# Editing a nanobody against CutA

The target is the cation tolerance protein CutA, from bacteria of the candidate phyla. The site considered here combines helix, strand and loop surfaces, with many charged side chains and a few tyrosines.

The target sequence, possibly one domain of the protein: MVFLYITCPTLEEAKKISHELIRQKVAGCVNIAPIQSIYRDNEGAKEVSEFSLFVKTIDSKVQEVEDVARGIHSYKVPCIATFSLHRLNREYKEWLATAMA

The starting binder, a 118-residue nanobody: EVQLVESGGGLVQPGGSLRLSCAASGYTDSITAMGWYRQAPGKGREFVAAINWRGVLLYADSVKGRFTISRDNSKNTVYLQMNSLRAEDTAVYYCAARLEGGRSLDYWGQGTQVTVSS

Predicted starting complex, target first:
């Protein structure tokens, strides 16, 4: 099991990505949260409001998740990071597998 | 630096149509998305529609099937075709643009009023 972390500029884009991931059965669940991002540009530190996605899936679907996200994302260089899980409780793993079947 | 100028707002009867335009000028070659938001009196600013550099279209559920976003070949002007207008569509409509390297909608127009009234 893996999680992917994706950041988006708007809730609407985050939802479009999430719904497409669920529709294609390449993710079992996506959490969306509002975030504040601080980054550097040519004029120094910038603060912006964004949205984070935690995409819950299996290792074999990571490339498909990335492809869906890139195909919708308005950023030309989006953040798409994959995290391997040390442990996930069995009941939740089983639920995710059923949701993606 | 980018400037956005909206046009096409006005007064229209329910069921009517309007076409909004937003022209971007200045440093426009890095625009990665353009879109429309609206704000009704006493309410927060609400997403309406957007188009990104890949040509992906996004719509709020409240306007799907009635509104169509498009852009010209230069990609510096976007349009919002608004059909089957309702009283609840009455708002100030703002154009917005995001540039490459930014992580937010950084540039806003001054807005154009749309009023749907019998």
């Amino acid at each position: 099991m893996v999680f992917l972390y994706i950041t988006c500029p708007t809730l609407e884009e985050a939802k479009k990505i999430s719904h497409e991931l669920i529709r294609q059965k390449v993710a079992g669940c996506v959490n969306i949260a509002p975030i504040q991002s601080i980054y550097r540009d040519n004029e120094g530190a910038k603060e912006v409001s964004e949205f984070s996605l935690f995409v819950k899936t299996i290792d074999s679907k990571v490339q498909e998740v990335e492809d869906v996200a890139r195909g919708i994302h308005s950023y030309k260089v989006p953040c798409i990071a994959t995290f391997s899980l040390h442990r996930l409780n069995r009941e939740y793993k089983e639920w995710l597998a059923t949701a993606m079947a | 630096e980018v400037q956005l100028v909206e046009s096409g707002g006005g007064l229209v009867q329910p069921g009517g149509s309007l076409r909004l335009s937003c022209a971007a000028s200045g440093y426009t070659d890095s625009i990665t998305a353009m879109g429309w938001y609206r704000q009704a009196p006493g309410k927060g600013r609400e997403f309406v529609a957007a188009i990104n550099w890949r040509g992906v279209l996004l719509y709020a559920d409240s306007v799907k099937g009635r509104f169509t976003i498009s852009r010209d070949n230069s990609k510096n002007t976007v349009y919002l075709q608004m059909n089957s207008l309702r009283a609840e569509d009455t708002a100030v409509y703002y154009c917005a643009a995001r540039l490459e390297g930014g992580r937010s909608l950084d540039y806003w127009g001054q807005g154009t009023q749309v009023t749907v009234s019998s």

Numbering runs sequentially along each chain rather than following an antibody scheme. The site includes the target's helical Glu12, Glu13, Lys15, Lys16 and Arg70 to Ile72, the loop from His73 to Lys76, and the strand residues Tyr39, Val48 and Glu50.

All structures and binding effects here are computed, not measured. Each variant is built on the incumbent, the best design so far, and compared with it. The first incumbent is the starting nanobody, which has no reliable placement on CutA.

## Thr32Gln, Trp53Gln and Gly101Val

This variant changes a residue in each of the binder's loops, CDR1, CDR2 and CDR3. None of the old residues has a dependable contact. The combination is expected to hurt. The placement stays uncertain, so contacts offer no explanation.

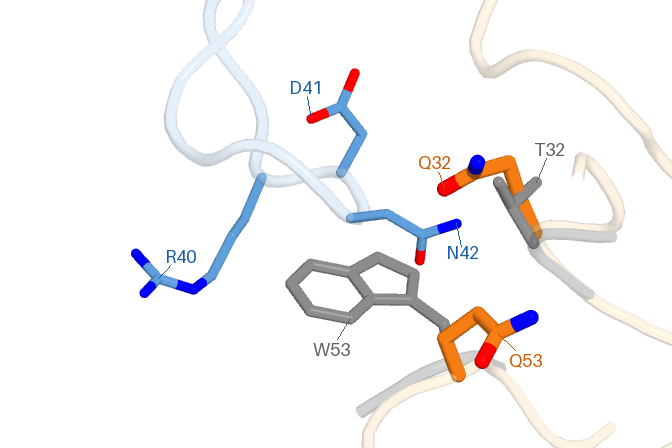
Trp53Gln and Thr32Gln near the target's Arg40, Asp41 and Asn42, with the old binder laid onto the new pose, old side chains gray, new ones orange and target residues blue. The close-ups each come from a single predicted structure, whose polar contacts are dashed; the text counts only contacts that most of the models share.

## Arg103Val

A small hydrophobic side chain replaces a long, positive one in CDR3, whose partners are unknown. This is expected to hurt. The variant also lacks a trustworthy pose, and Arg103 stays.

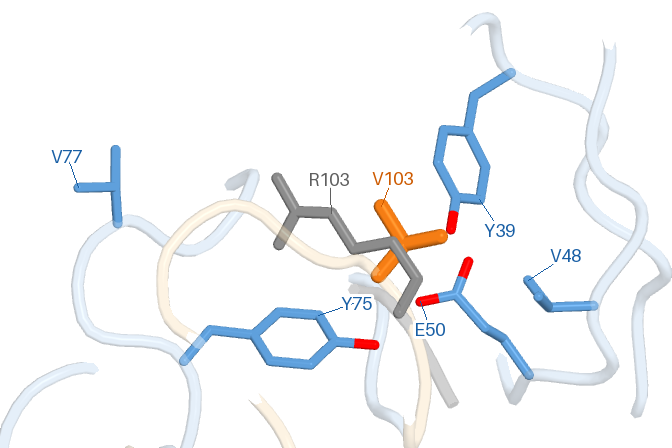
Arg103Val with the target's Tyr39, Val48, Glu50, Tyr75 and Val77.

## Thr32Tyr, Arg54Asn and Arg98Trp

The binder gains aromatic rings in CDR1 and CDR3 and loses a charge in both CDR2 and CDR3, all at positions without established contacts. Together the substitutions are expected to hurt. With the pose unresolved, none can be singled out.

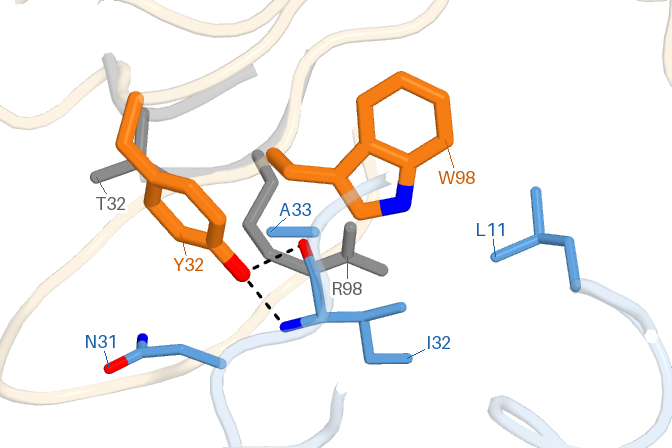
Thr32Tyr and Arg98Trp near the target's Leu11, Asn31, Ile32 and Ala33, with the old binder laid onto the new pose.

## Leu58Ser

Leu58, in CDR2 and without known partners, becomes small and polar. The change is expected to hurt binding. No convincing placement emerges to show why.

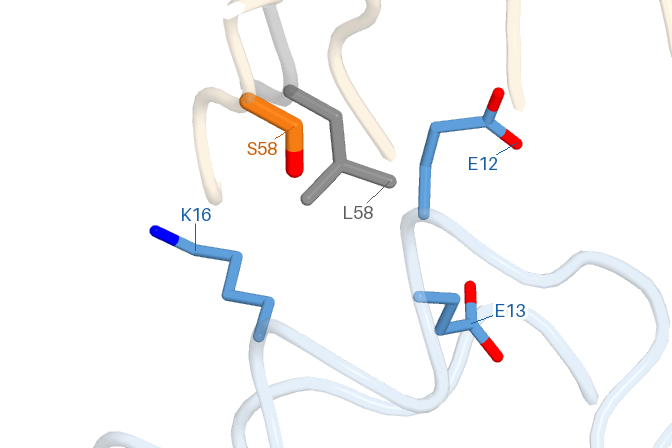
Leu58Ser with the target's Glu12, Glu13 and Lys16.

## Leu58Ile

The same leucine, still without reliable contacts, becomes its isomer. Isoleucine is expected to help, and this variant becomes the incumbent.

The nanobody now has a credible pose, with Ile58 resting against the target's Glu12, Glu13 and Lys16. These charged residues have hydrocarbon stems that can support a nonpolar neighbor. Isoleucine branches closer to the backbone than leucine, which may give it a better fit or steady the local conformation.

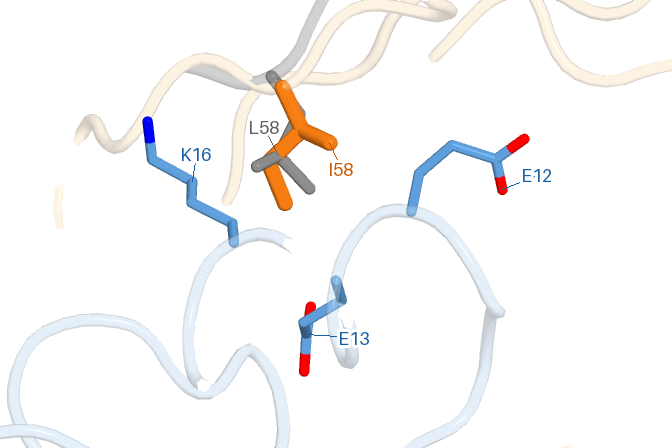
Leu58Ile with the target's Glu12, Glu13 and Lys16.

## Arg54Lys

In CDR2, Arg54 hydrogen-bonds to the backbone of the target's Arg70 and lies against Arg70 and Gly71. Lysine in its place is expected to hurt, so the incumbent stands.

Lys54 keeps the hydrogen bond but not the packing. Elsewhere, the binder's Trp53 stops packing against Ser74, Arg103 trades a hydrogen bond to the Val77 backbone for contact with Glu50, and Ser104 loses its bond to Lys46. In this background, the losses seem to outweigh the gain.

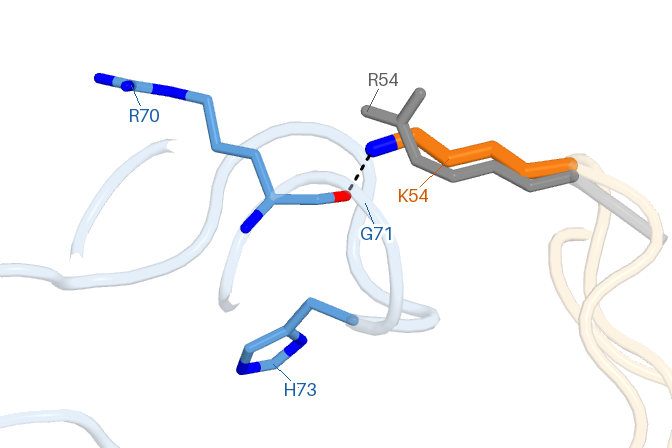
Arg54Lys with the target's Arg70, Gly71 and His73.

## Glu100Met

Glu100 in CDR3 lies alongside the target's Lys76 and forms a salt bridge with it. Swapping it for methionine is expected to hurt badly.

The pose becomes unreliable again. Methionine offers similar reach without a charge, which suggests that the salt bridge helps anchor the nanobody.

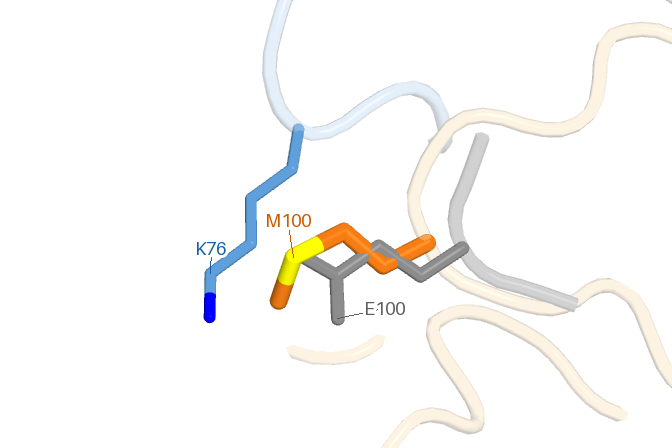
Glu100Met with the target's Lys76.

## Asn52Ser, Arg54Phe and Val56Ala

All three positions are in CDR2. Asn52 hydrogen-bonds to the target's Ile72 backbone and contacts Ser74, Arg54 engages Arg70 and Gly71, and Val56 sits against Lys16 and Ile72. Replacing them together is expected to hurt severely.

No dependable placement survives. Phenylalanine's side chain cannot donate a hydrogen bond and the other replacements are smaller, so several supports may fail at once.

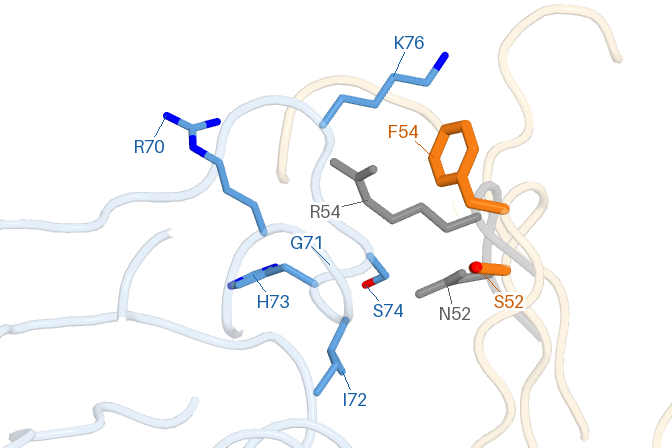
Arg54Phe and Asn52Ser with the target's Arg70 to Ser74 and Lys76, the variant laid onto the earlier design's pose.

## Ala33Ser, Arg54Lys and Leu105Pro

Ala33 in CDR1 only grazes the target's Ser74, Arg54 holds onto Arg70 and Gly71, and Leu105 in CDR3 has no persistent partner. This set is expected to help greatly, and all three substitutions enter the incumbent.

Neither Ser33 nor Pro105 makes lasting contact with CutA. The interface shifts much as it does with Arg54Lys alone, but the binder's Arg103 now also forms a salt bridge with Glu50. Since lysine alone is unfavorable, the gain probably depends on one or both of its companions. Proline might restrain CDR3 in a useful shape, though no variant isolates that effect.

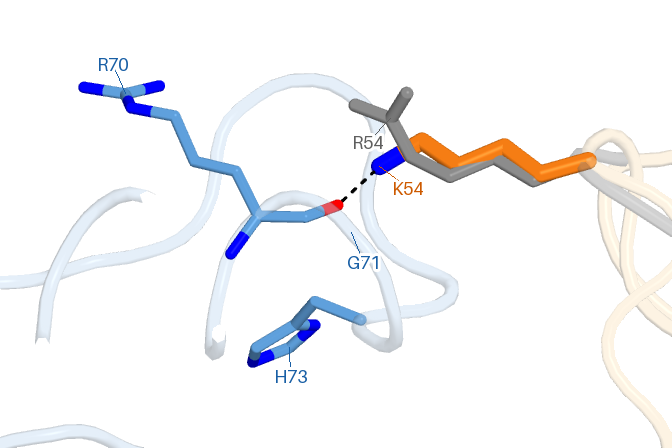
Arg54Lys with the target's Arg70, Gly71 and His73.

## Asn52Thr and Gly102Ser

Asn52 bonds to the target's Ile72 backbone and leans on Ser74, while Gly102 in CDR3 brushes Tyr75. The pair is expected to help and is carried forward.

Thr52 keeps the Ser74 contact without the hydrogen bond, and Ser102 lightly touches Tyr39 and Tyr75. The binder's Ile58 also loses contact with Lys16. These changes do not explain the gain, which could come from either substitution.

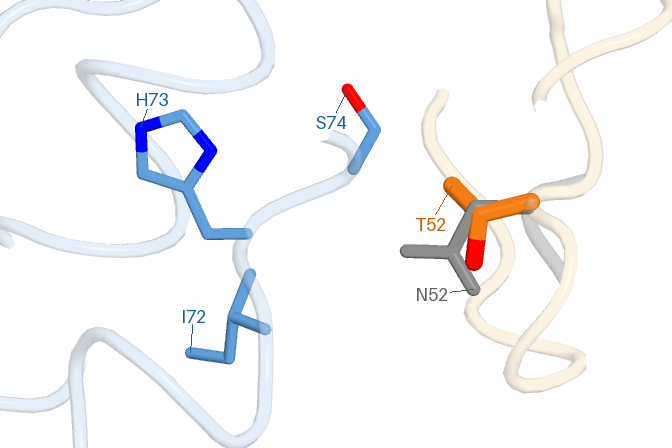
Asn52Thr with the target's Ile72, His73 and Ser74.

## Thr52Ile and Ser102Lys

Thr52 rests on the target's Ser74, and Ser102 skims Tyr39 and Tyr75. Larger side chains at both positions are expected to hurt.

Ile52 still meets Ser74. Lys102 forms salt bridges with Asp41 and Glu43 and a hydrogen bond with Asn42, while the binder's Arg103 gains a backbone hydrogen bond to Tyr39. Added contacts do not guarantee a better design: exposed salt bridges may repay little of the cost of fixing a flexible lysine, or isoleucine may suit its polar neighbor poorly.

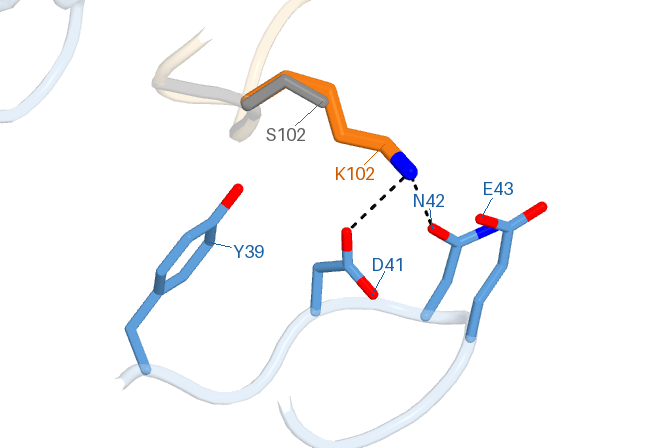
Ser102Lys with the target's Tyr39, Asp41, Asn42 and Glu43.

## Gly101Leu

Gly101 in CDR3 makes only glancing contact with the target's Tyr39. A leucine here is expected to hurt.

Leu101 just reaches Val77. The binder's Arg98 gains packing against Ser74, and Arg103 leaves Val48 and Glu50 for hydrogen bonds with Tyr75 and Val77. Glycine may permit a loop shape that keeps Arg103 against the target's strand.

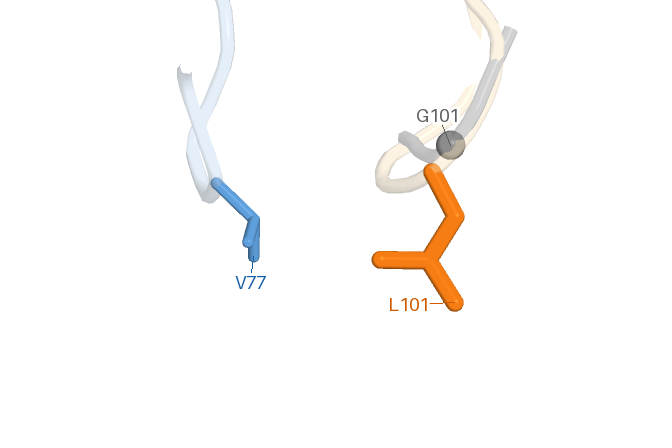
Gly101Leu with the target's Val77.

## Thr52Ser and Ile58Asn

In CDR2, Thr52 contacts the target's Ser74, and Ile58 lies across Glu12 and Glu13. Making both more polar is expected to hurt.

Ser52 retains Ser74, but Asn58 keeps only Glu13. New contacts from the binder's Phe47 to Thr10, Arg98 to Pro9 and Arg103 to Tyr39 apparently do not compensate. The result fits a preference for isoleucine at 58, although Ser52 may share the cost.

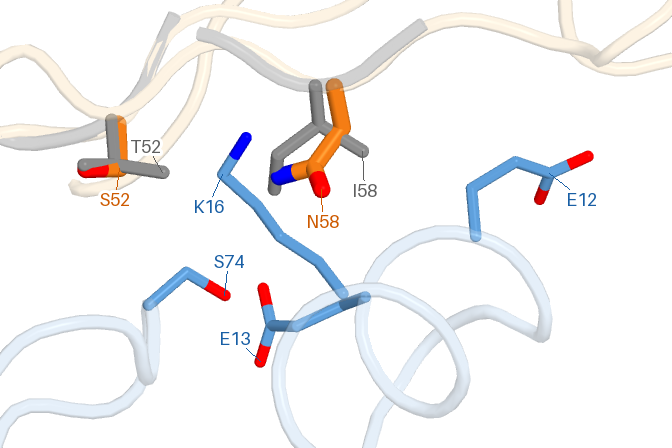
Ile58Asn and Thr52Ser with the target's Glu12, Glu13, Lys16 and Ser74.

## Leu57Trp, Ile58Leu and Tyr59Val

Along this stretch of CDR2, Leu57 hydrogen-bonds through its backbone to the target's Lys16, Ile58 covers Glu12 and Glu13, and Tyr59 grazes Glu12. The three substitutions are expected to hurt.

Those contacts persist, and Leu58 adds Lys16. The binder's Phe47, Lys54 and Arg98 also pick up Thr10, His73 and Pro9, respectively. Contacts give no reason for the decline, though it agrees with isoleucine's earlier advantage over leucine.

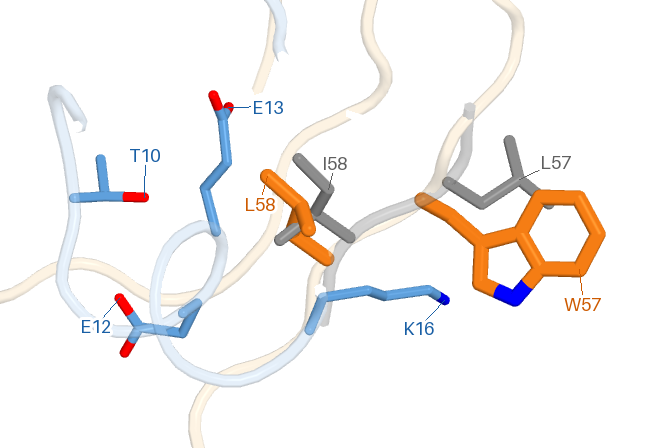
Ile58Leu and Leu57Trp with the target's Thr10, Glu12, Glu13 and Lys16.

## Tyr59Asn and Arg98Lys

Tyr59 lightly touches the target's Glu12. Arg98 in CDR3 hydrogen-bonds to Ser74, including its backbone, and lies against Tyr75. This pair is expected to hurt a great deal.

Asn59 still grazes Glu12, but Lys98 keeps only faint contact with Ser74 and Tyr75. The lost arginine is the likelier cause, since lysine preserves its charge but lacks its flat, branched hydrogen-bonding group. A contribution from position 59 remains possible.

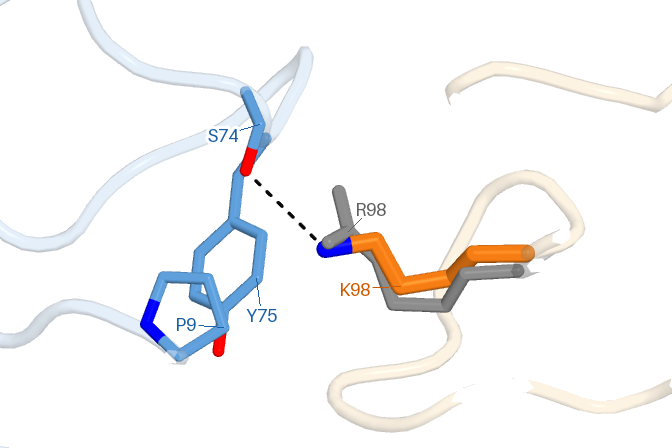
Arg98Lys with the target's Pro9, Ser74 and Tyr75.

## Ser102Tyr

Ser102, in slight contact with the target's Tyr39 and Tyr75, becomes a large aromatic residue. The substitution is expected to hurt, leaving the incumbent in place.

Tyr102 settles against Asp41 instead. Lysine also reaches that residue in an unfavorable variant, suggesting that this position suits a small side chain.

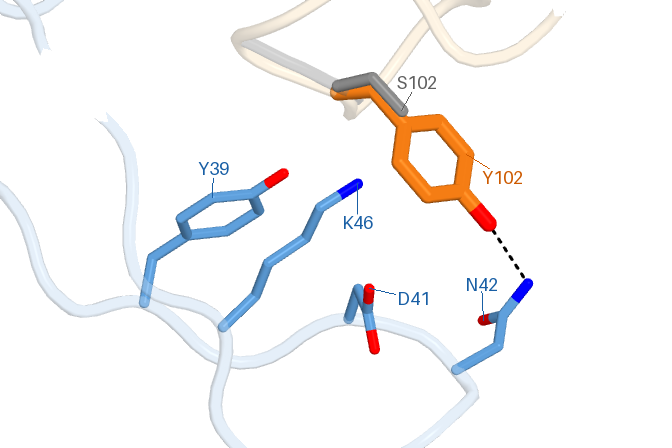
Ser102Tyr with the target's Tyr39, Asp41, Asn42 and Lys46.

## The best design

The best design carries Ala33Ser, Asn52Thr, Arg54Lys, Leu58Ile, Gly102Ser and Leu105Pro. It is predicted to be far better than the start, with a confidently modelled interface.

Its sequence: EVQLVESGGGLVQPGGSLRLSCAASGYTDSITSMGWYRQAPGKGREFVAAITWKGVLIYADSVKGRFTISRDNSKNTVYLQMNSLRAEDTAVYYCAARLEGSRSPDYWGQGTQVTVSS

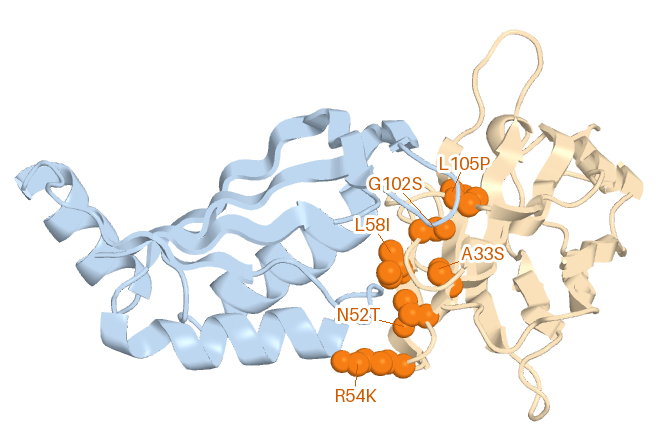
The whole final complex, with CutA pale blue, the nanobody pale orange and side chains that differ from the start as orange spheres.

## What CutA wants from a binder

At the target's Ser74 to Lys76, the predictions favor an acid at binder position 100 to pair with Lys76, and arginine at 98 to engage Ser74 and Tyr75. The binder's Thr32 and Trp53 flank Lys76, with Trp53 also bonding to the Ser74 backbone. Arg103 spans Tyr39, Val48 and Tyr75 and pairs with Glu50.

Along the helices, they favor branched nonpolar side chains: Ile58 against Glu12 and Glu13, and Val56, never tested alone, against Lys16 and Ile72. Position 54 supplies a hydrogen-bond donor for the Arg70 backbone, with lysine favored only in the company of Ser33 and Pro105. Leu57's backbone bonds to Lys16, while the framework's Phe47 meets Glu12 and Asp61 pairs with Lys15.

The predictions also favor compact residues at binder positions 52, 101 and 102, here threonine, glycine and serine. They argue against removing the charge at 100, losing the arginines at 98 and 103, making 58 polar, or adding bulk at 101 and 102, even when it brings new contacts.